Engineer: The target is the replication protein A 14 kDa subunit from Chlamydomonadales, and the binder is a nanobody.

Target sequence: MEDPIPRVNFETMQRYHGKKVTLCCQISQIENGQVRVMTADKGEVTVVGGATPYEGRFVEVLGTVANPNTIQEIEHTNLSDNFSLDMYNELVKLSHKDAYMGMFST

Starting nanobody, numbered sequentially along the chain: QVQLVESGGGLVRTGGSLRLSCAASGSISEFTQMKWYRQAPGLQREWIATIYPKLKPYYASSVEGRFTGSRENEETVYLYLNNLEPEDTAVYYCEVFDYETIQYYWGQGTQVTVSS

Backbone model:
Amino acid sequence: MEDPIPRVNFETMQRYHGKKVTLCCQISQIENGQVRVMTADKGEVTVVGGATPYEGRFVEVLGTVANPNTIQEIEHTNLSDNFSLDMYNELVKLSHKDAYMGMFST
Amino acid sequence: QVQLVESGGGLVRTGGSLRLSCAASGSISEFTQMKWYRQAPGLQREWIATIYPKLKPYYASSVEGRFTGSRENEETVYLYLNNLEPEDTAVYYCEVFDYETIQYYWGQGTQVTVSS
């Protein structure tokens, strides 16, 4: 059984350089085969390497964090226009509570 | 519309320092971030730093530890370039992303030239 792929926003994705993440986001620009997206914490990320078109306003991206500004896409799923980035961001925050990790790492 | 003006570029020797500034004006009601990019001759544009209103700045590995970004106010950010090397020679651009309007704006760029 593989470990779960974490759901991230811009701040938390910085913990996963070189690793797979899932990012739900809003499309902000599509230009020259690159897709720029707004994260739930109002960051901005470039998604590269996508094979299929992005459509609609919201997408879920599975990819590898290549640098602080870039995700290399593995695949994406278009989301409903009713998707809530604010609710997604609360999920991300709950799943990344650092208080307990700090206690156990000392 | 937002207008961006970069300044502070120039000619410096290896090991020198510069402060770049990016000033935004116009009808930005609120924006989430300003980014610094650079483009060296014959190369593609490279992202180098992102300055957020509420998050700490993030840097490309090529400049981390040497370059420092800061926000003076809602309209102006700085990029401090330290320990400059000839490979830092490029035109430096700022970009703003306005998350309320989902719009991007660019400046004209400022030239940084690092001589040996």

Structures and outcomes alike are computed, not measured: each mutation's effect is inferred from how a structure prediction model rates the interface.

Engineer: First trial: Y104E, in CDR3. Can the Y104E variant out-bind the starting design?

Analyst: No, it is predicted to fall far short. In the starting design, Y104 packs against the target's S28, Q29, R36 and E44, and hydrogen-bonds to S28 and E44. With E104 the model finds no placement it can trust, so there are no new contacts to read. A likely reason is the loss of the aromatic ring, which covers several target residues at once; glutamate also brings a negative charge near the target's E44. The starting design stays the running best.

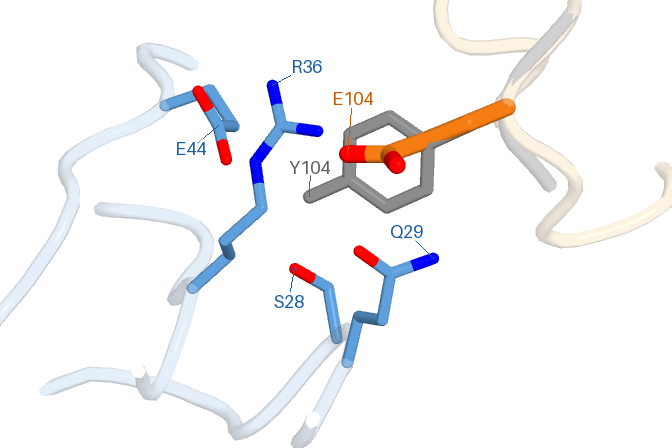
Y104E near the target's S28, Q29, R36 and E44, with the old side chain in gray, the new one in orange and the target's residues in blue. Only one of the repeated predictions is pictured each time, with dashes for its possible hydrogen bonds; the discussion ignores those that don't recur across predictions.

Engineer: Next, a double: Y58D in CDR2 with F97P in CDR3. Does Y58D plus F97P reduce the binder's affinity for the target?

Analyst: Yes, the pair is predicted to reduce it by a large margin. Y58 packs against the target's F10, Q14 and P68, while F97 packs against S28, M38 and E44. Neither replacement gets a reliable placement. Both mutations give up an aromatic ring, and that shared loss of contact surface probably hurts. The trial can't say which mutation costs more. The starting design remains the running best.

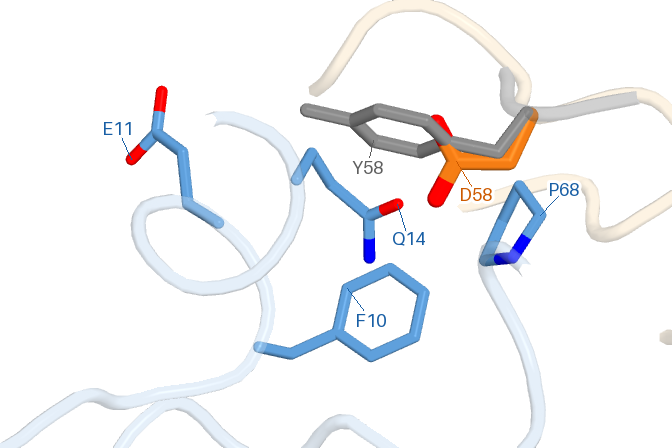
Y58D near the target's F10, E11, Q14 and P68.

Engineer: Thinking about Q33S in CDR1 together with F97T in CDR3. Worth it?

Analyst: Probably not; binding is predicted to fall a long way. Q33 packs against the target's E44 and its side chain hydrogen-bonds to the E44 backbone. F97 sits on S28, M38 and E44. Again the model offers no dependable position for the changed residues. Serine and threonine are both smaller than what they replace, so lost contact is a reasonable guess, but the blame can't be divided between the two positions. The running best is unchanged.

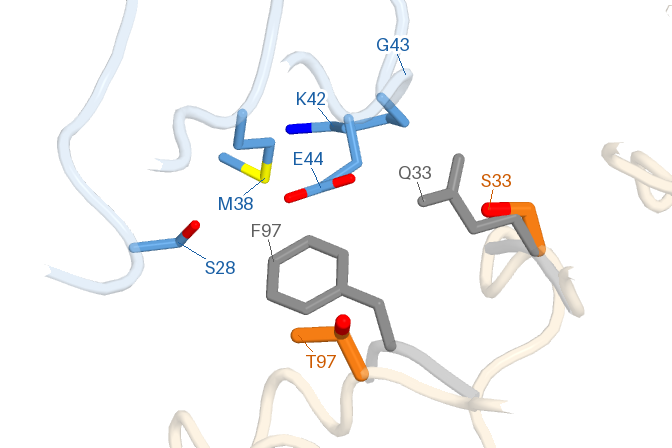
Q33S and F97T near the target's S28, M38, K42, G43 and E44.

Engineer: How does I28D, in CDR1, change affinity for the target?

Analyst: It probably raises it; the predicted gain is clear. Yet residue 28 has no steady contact with the target either as isoleucine or as aspartate. The one contact gained is elsewhere: the binder's Y52, in CDR2, now hydrogen-bonds to the target's N69. That may contribute, but the contacts don't really explain the gain. I28D is carried forward, so the running best is now the starting design with D28.

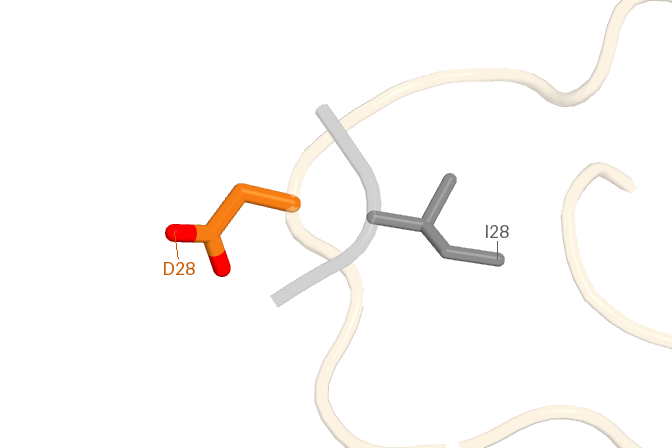
I28D, with no target residue close enough to be drawn.

Engineer: On that background, I102V in CDR3. Can the I102V variant out-bind the running best?

Analyst: No, the prediction is a tie. I102 packs against the target's S28 and M38, and V102 does the same. Valine is slightly smaller but just as greasy, which probably explains why it is tolerated. The Y52 hydrogen bond to N69 disappears in this model without any predicted penalty, a hint that this bond isn't decisive. Since nothing is gained, I102 stays and the running best doesn't change.

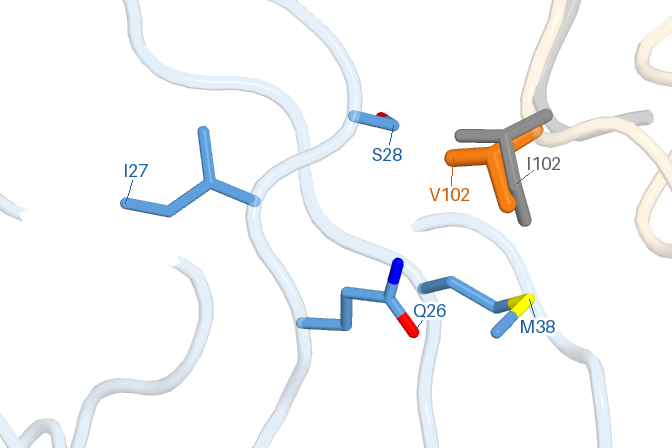
I102V near the target's Q26, I27, S28 and M38.

Engineer: Now Y52F in CDR2 along with Y99A in CDR3. Does the pair reduce the binder's affinity for the target?

Analyst: No, it is predicted to raise it, and plainly so. Y52 packs against the target's F10 and P68 and hydrogen-bonds to N69. F52 gives up that bond but keeps the packing and extends it to N69. At the other position, Y99 packs against K42, and the much smaller A99 still touches it. The binder's K35, in CDR1, also picks up a hydrogen bond to N69. Phenylalanine probably works because its ring suits the greasy F10 and P68, but the two mutations arrive together, so neither can claim the gain. Both are carried forward: the running best now has D28, F52 and A99.

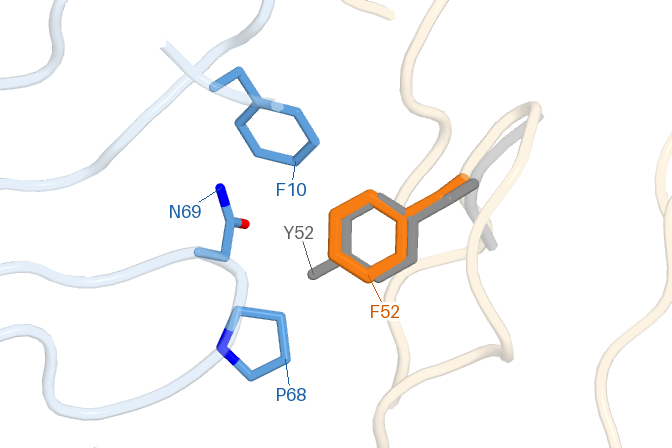
Y52F near the target's F10, P68 and N69.

Engineer: Thinking about F97V in CDR3. Worth it?

Analyst: Probably not; binding is predicted to fall. F97 packs against the target's S28, M38 and E44, whereas V97 reaches only M38 and E44. K35's hydrogen bond to N69 is lost too. Valine is greasy but smaller and has no ring, so it likely covers less of the surface. F97 stays, and so does the running best.

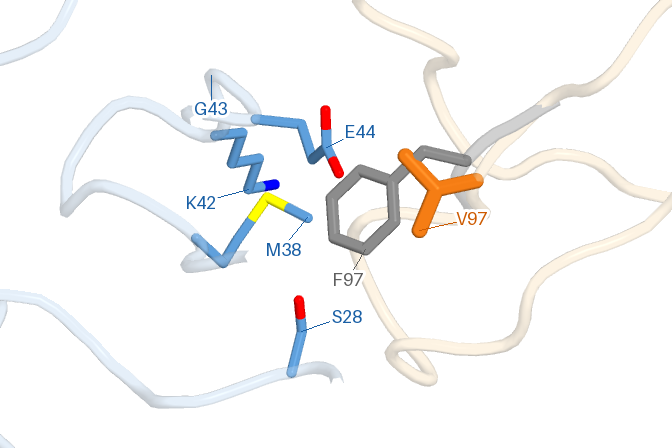
F97V near the target's S28, M38, K42, G43 and E44.

Engineer: Back to CDR3's Y104, this time with a positive charge. How does Y104K change affinity for the target?

Analyst: It probably lowers it, and by a lot. The tyrosine still has its hydrogen bonds to the target's S28 and E44 and its packing against S28, Q29, R36 and E44. As with glutamate, the model has no trustworthy placement for lysine. The target offers both a positive residue, R36, and a negative one, E44, here, yet neither charge does well at 104. What the two failures share is the loss of the aromatic ring, so that is the likelier cause. The running best holds.

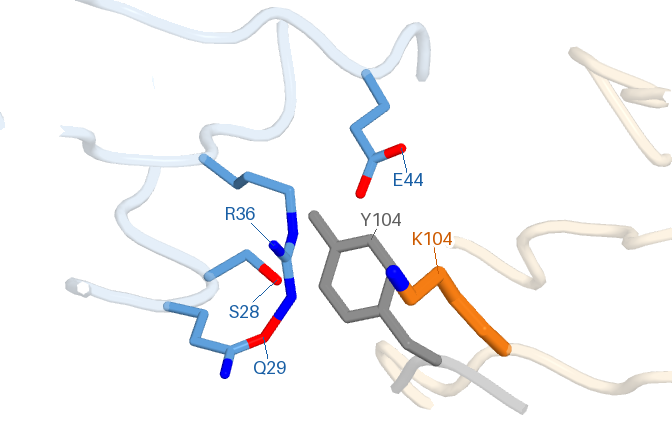
Y104K near the target's S28, Q29, R36 and E44.

Engineer: Another double: Q33N in CDR1 and F97L in CDR3. Can this variant out-bind the running best?

Analyst: No, it is predicted to fall short. Q33 packs against the target's F10 and E44 and hydrogen-bonds to the E44 backbone; N33 keeps the bond but loses the packing. L97 touches the same three residues as F97 did: S28, M38 and E44. Asparagine's shorter side chain may explain the lost packing, but with two mutations present the drop can't be pinned on either. The running best is unchanged.

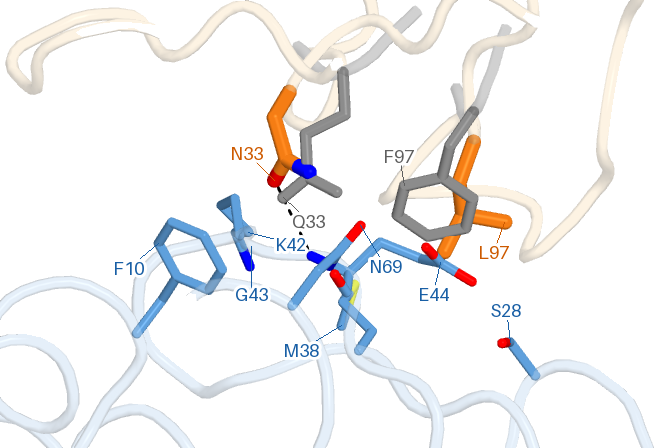
Q33N and F97L near the target's F10, S28, M38, K42, G43, E44 and N69.

Engineer: Does I102S, in CDR3, reduce the binder's affinity for the target?

Analyst: Yes, it is predicted to reduce it. I102 packs against the target's Q26, S28 and M38. S102 has only marginal contact with Q26 and M38 and none with S28, and neighboring Y104 loses its hydrogen bond to S28. Serine is small and polar, so it probably can't replace the greasy surface that isoleucine supplies, and valine does. I102 stays in the running best.

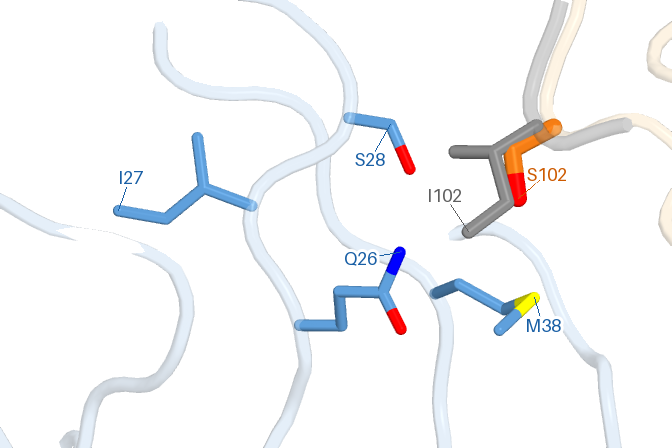
I102S near the target's Q26, I27, S28 and M38.

Engineer: Thinking about F97L in CDR3, now without a partner mutation. Worth it?

Analyst: Probably not; binding is predicted to fall. On its own, L97 keeps contact with the target's E44 but loses S28 and M38, which F97 covers. K35's hydrogen bond to N69 goes as well. Leucine is greasy and fairly large, so the missing piece is probably the flat aromatic ring. The running best still carries F97.

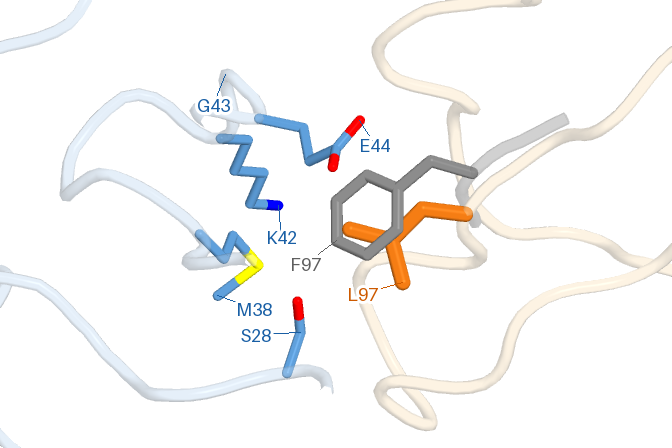
F97L near the target's S28, M38, K42, G43 and E44.

Engineer: How does E100L, also in CDR3, change affinity for the target?

Analyst: It probably raises it, with a clear predicted gain. Neither E100 nor L100 makes steady contact with the target. What appears instead is a salt bridge between the binder's E30, in CDR1, and the target's K42. That pairs opposite charges and may help, but the contacts don't show why a change at 100 should bring it about. E100L is carried forward, so the running best now has D28, F52, A99 and L100.

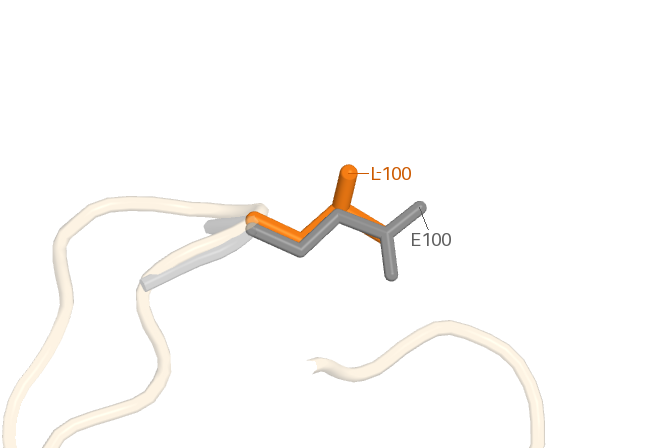
E100L, with no target residue close enough to be drawn.

Engineer: On the new background, K54N in CDR2 with I102H in CDR3. Can this variant out-bind the running best?

Analyst: No, it is predicted to fall far short. Residue 54 has no steady target contact before or after. I102 packs against the target's Q26, S28 and M38; H102 keeps Q26 and M38 and exchanges its packing on S28 for a hydrogen bond. Y104 loses its own bond to S28. Histidine's polarity may suit this greasy contact poorly, though K54N's share of the loss is unknown. The running best stands.

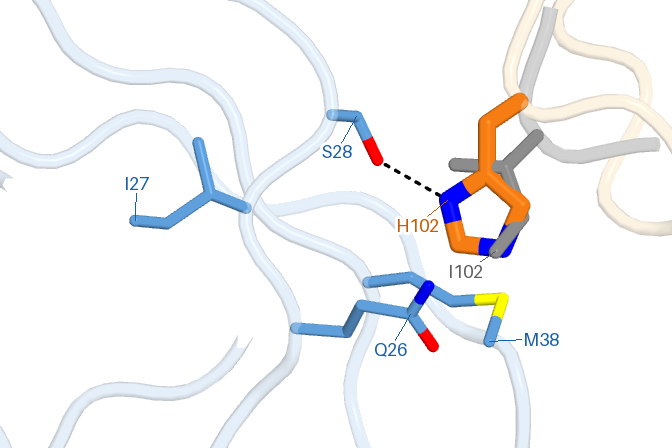
I102H near the target's Q26, I27, S28 and M38.

Engineer: Does Q33K in CDR1, combined with F52W in CDR2, reduce the binder's affinity for the target?

Analyst: Yes, the predicted reduction is large. In the running best, Q33 packs against the target's E44 and bonds to its backbone, while F52 packs against F10, P68 and N69. In the variant the whole binder is posed differently: W52 lands on T22, E60 and L62, and K33 sits near R7, a residue of like charge. One possibility is that the added charge or the bulkier ring no longer fits the original site, but the trial can't separate them. The running best keeps Q33 and F52.

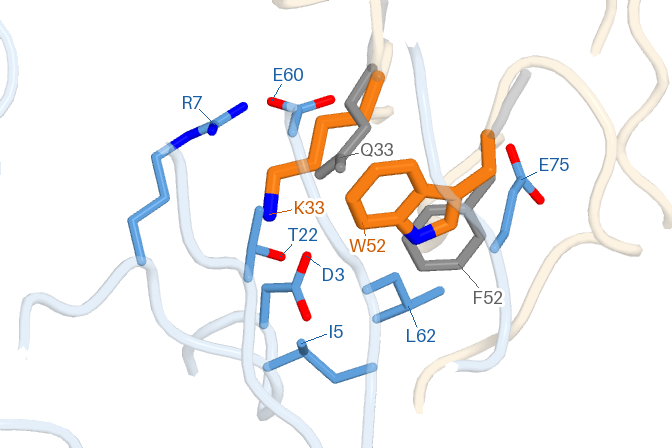
Q33K and F52W near the target's D3, I5, R7, T22, E60, L62 and E75.

Engineer: Thinking about F52Q in CDR2 by itself. Worth it?

Analyst: Probably not; binding is predicted to fall. F52 covers the target's F10, P68 and N69, but Q52 holds on to F10 alone. K35 loses its hydrogen bond to N69, and E30 gains some packing against K42, which evidently doesn't compensate. A polar side chain is probably a poor match for F10 and P68. F52 stays, and the running best is the same.

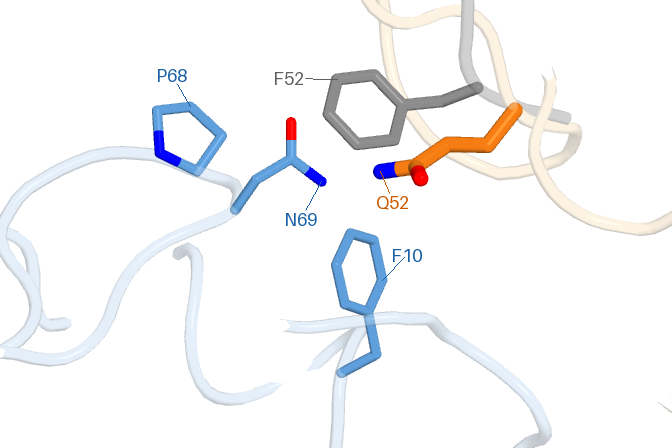
F52Q near the target's F10, P68 and N69.

Engineer: How does A99M, in CDR3, change affinity for the target?

Analyst: It probably lowers it, by a large amount. A99 packs against the target's K42, and M99 still does. What disappears is the salt bridge from the binder's E30 to that same K42. The longer methionine may crowd the lysine, though that is only an inference, and the contact changes look small for so large a drop. A99 is kept in the running best.

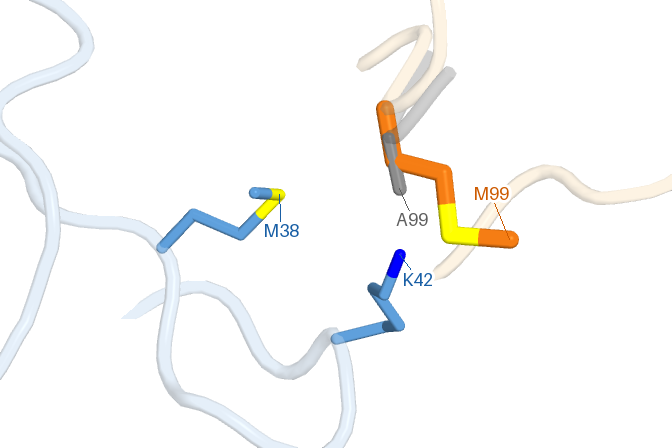
A99M near the target's M38 and K42.

Engineer: F97L again, now that L100 is in place. Can the F97L variant out-bind the running best?

Analyst: No, it is predicted to fall short here as well. F97 packs against the target's S28, M38 and E44, and L97 keeps only E44. This is the same loss of packing as before E100L came in, so the preference for the aromatic ring seems to hold on both backgrounds. The running best retains F97.

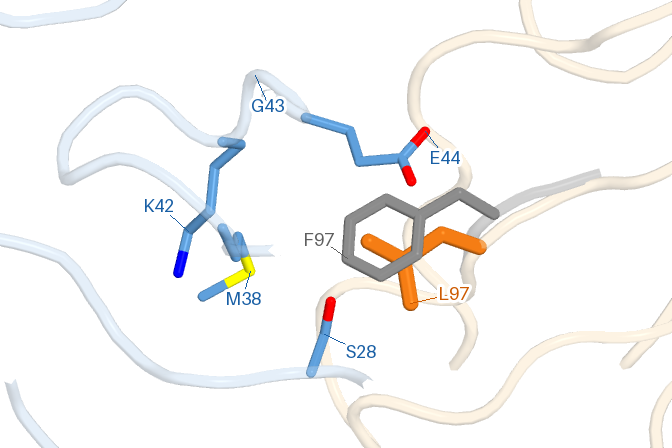
F97L near the target's S28, M38, K42, G43 and E44.

Engineer: One more double, both in CDR1: E30D and K35Y. Does the pair reduce the binder's affinity for the target?

Analyst: No, it is predicted to leave it as is. E30 has its salt bridge to the target's K42, and the shorter D30 makes no steady contact. K35 forms a salt bridge with E44 and a hydrogen bond to N69, but sits near the like-charged R36. Y35 replaces all that with a hydrogen bond to E44. Relief from the clash of charges may offset what is lost, but the pair can't be untangled. With no gain, neither mutation is carried forward.

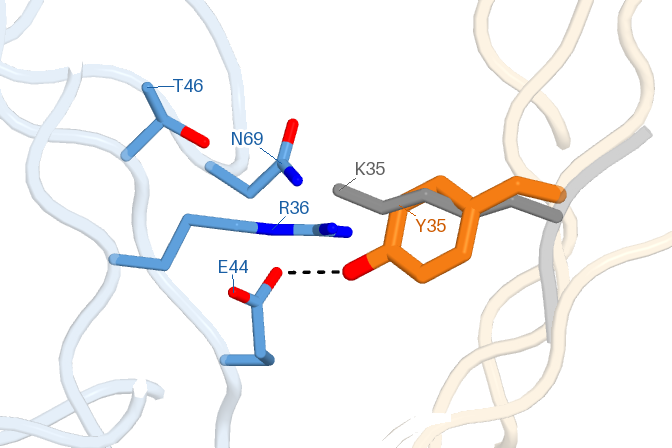
K35Y near the target's R36, E44, T46 and N69.

Engineer: So which design finishes as the overall best?

Analyst: The one carrying I28D, Y52F, Y99A and E100L. It is predicted to bind far better than the starting design.

Final nanobody: QVQLVESGGGLVRTGGSLRLSCAASGSDSEFTQMKWYRQAPGLQREWIATIFPKLKPYYASSVEGRFTGSRENEETVYLYLNNLEPEDTAVYYCEVFDALTIQYYWGQGTQVTVSS

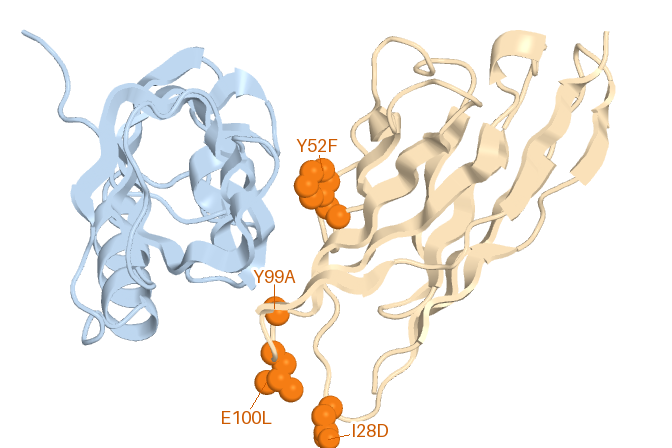
The whole final complex, with the target in pale blue, the binder in pale orange, and the side chains that differ from the start as orange spheres.

Engineer: What does this target want from a binder?

Analyst: The predictions favor aromatic side chains at the center of the contact. Position 104 should stay tyrosine: it both packs and hydrogen-bonds around S28 and E44, and either charge there is predicted to be very costly. Position 97 should stay phenylalanine over S28, M38 and E44; leucine and valine alone both lose ground, and the doubles with threonine or proline do worse still.

Engineer: And around them?

Analyst: Position 102 wants a greasy, branched side chain against Q26, S28 and M38. Isoleucine and valine tie, serine loses, and histidine fares badly in a double. Position 52 favors phenylalanine against F10, P68 and N69; glutamine is worse, and tryptophan was seen only beside Q33K, in a shifted pose. Y58 adds packing near P68, but its only replacement, aspartate, came with F97P.

Engineer: What about the polar and charged positions?

Analyst: Q33 is worth keeping for its bond to the E44 backbone, though every change there came with another mutation. E95 pairs with R36 throughout and is untested. The charges at 30 and 35 look more negotiable, since changing both together gives a tie. At 99, a small alanine is favored over methionine beside K42. The gains from I28D and E100L come from positions that don't touch the target, so they are worth keeping here but offer no firm rule. Above all, avoid trading the central rings for small, polar or charged side chains.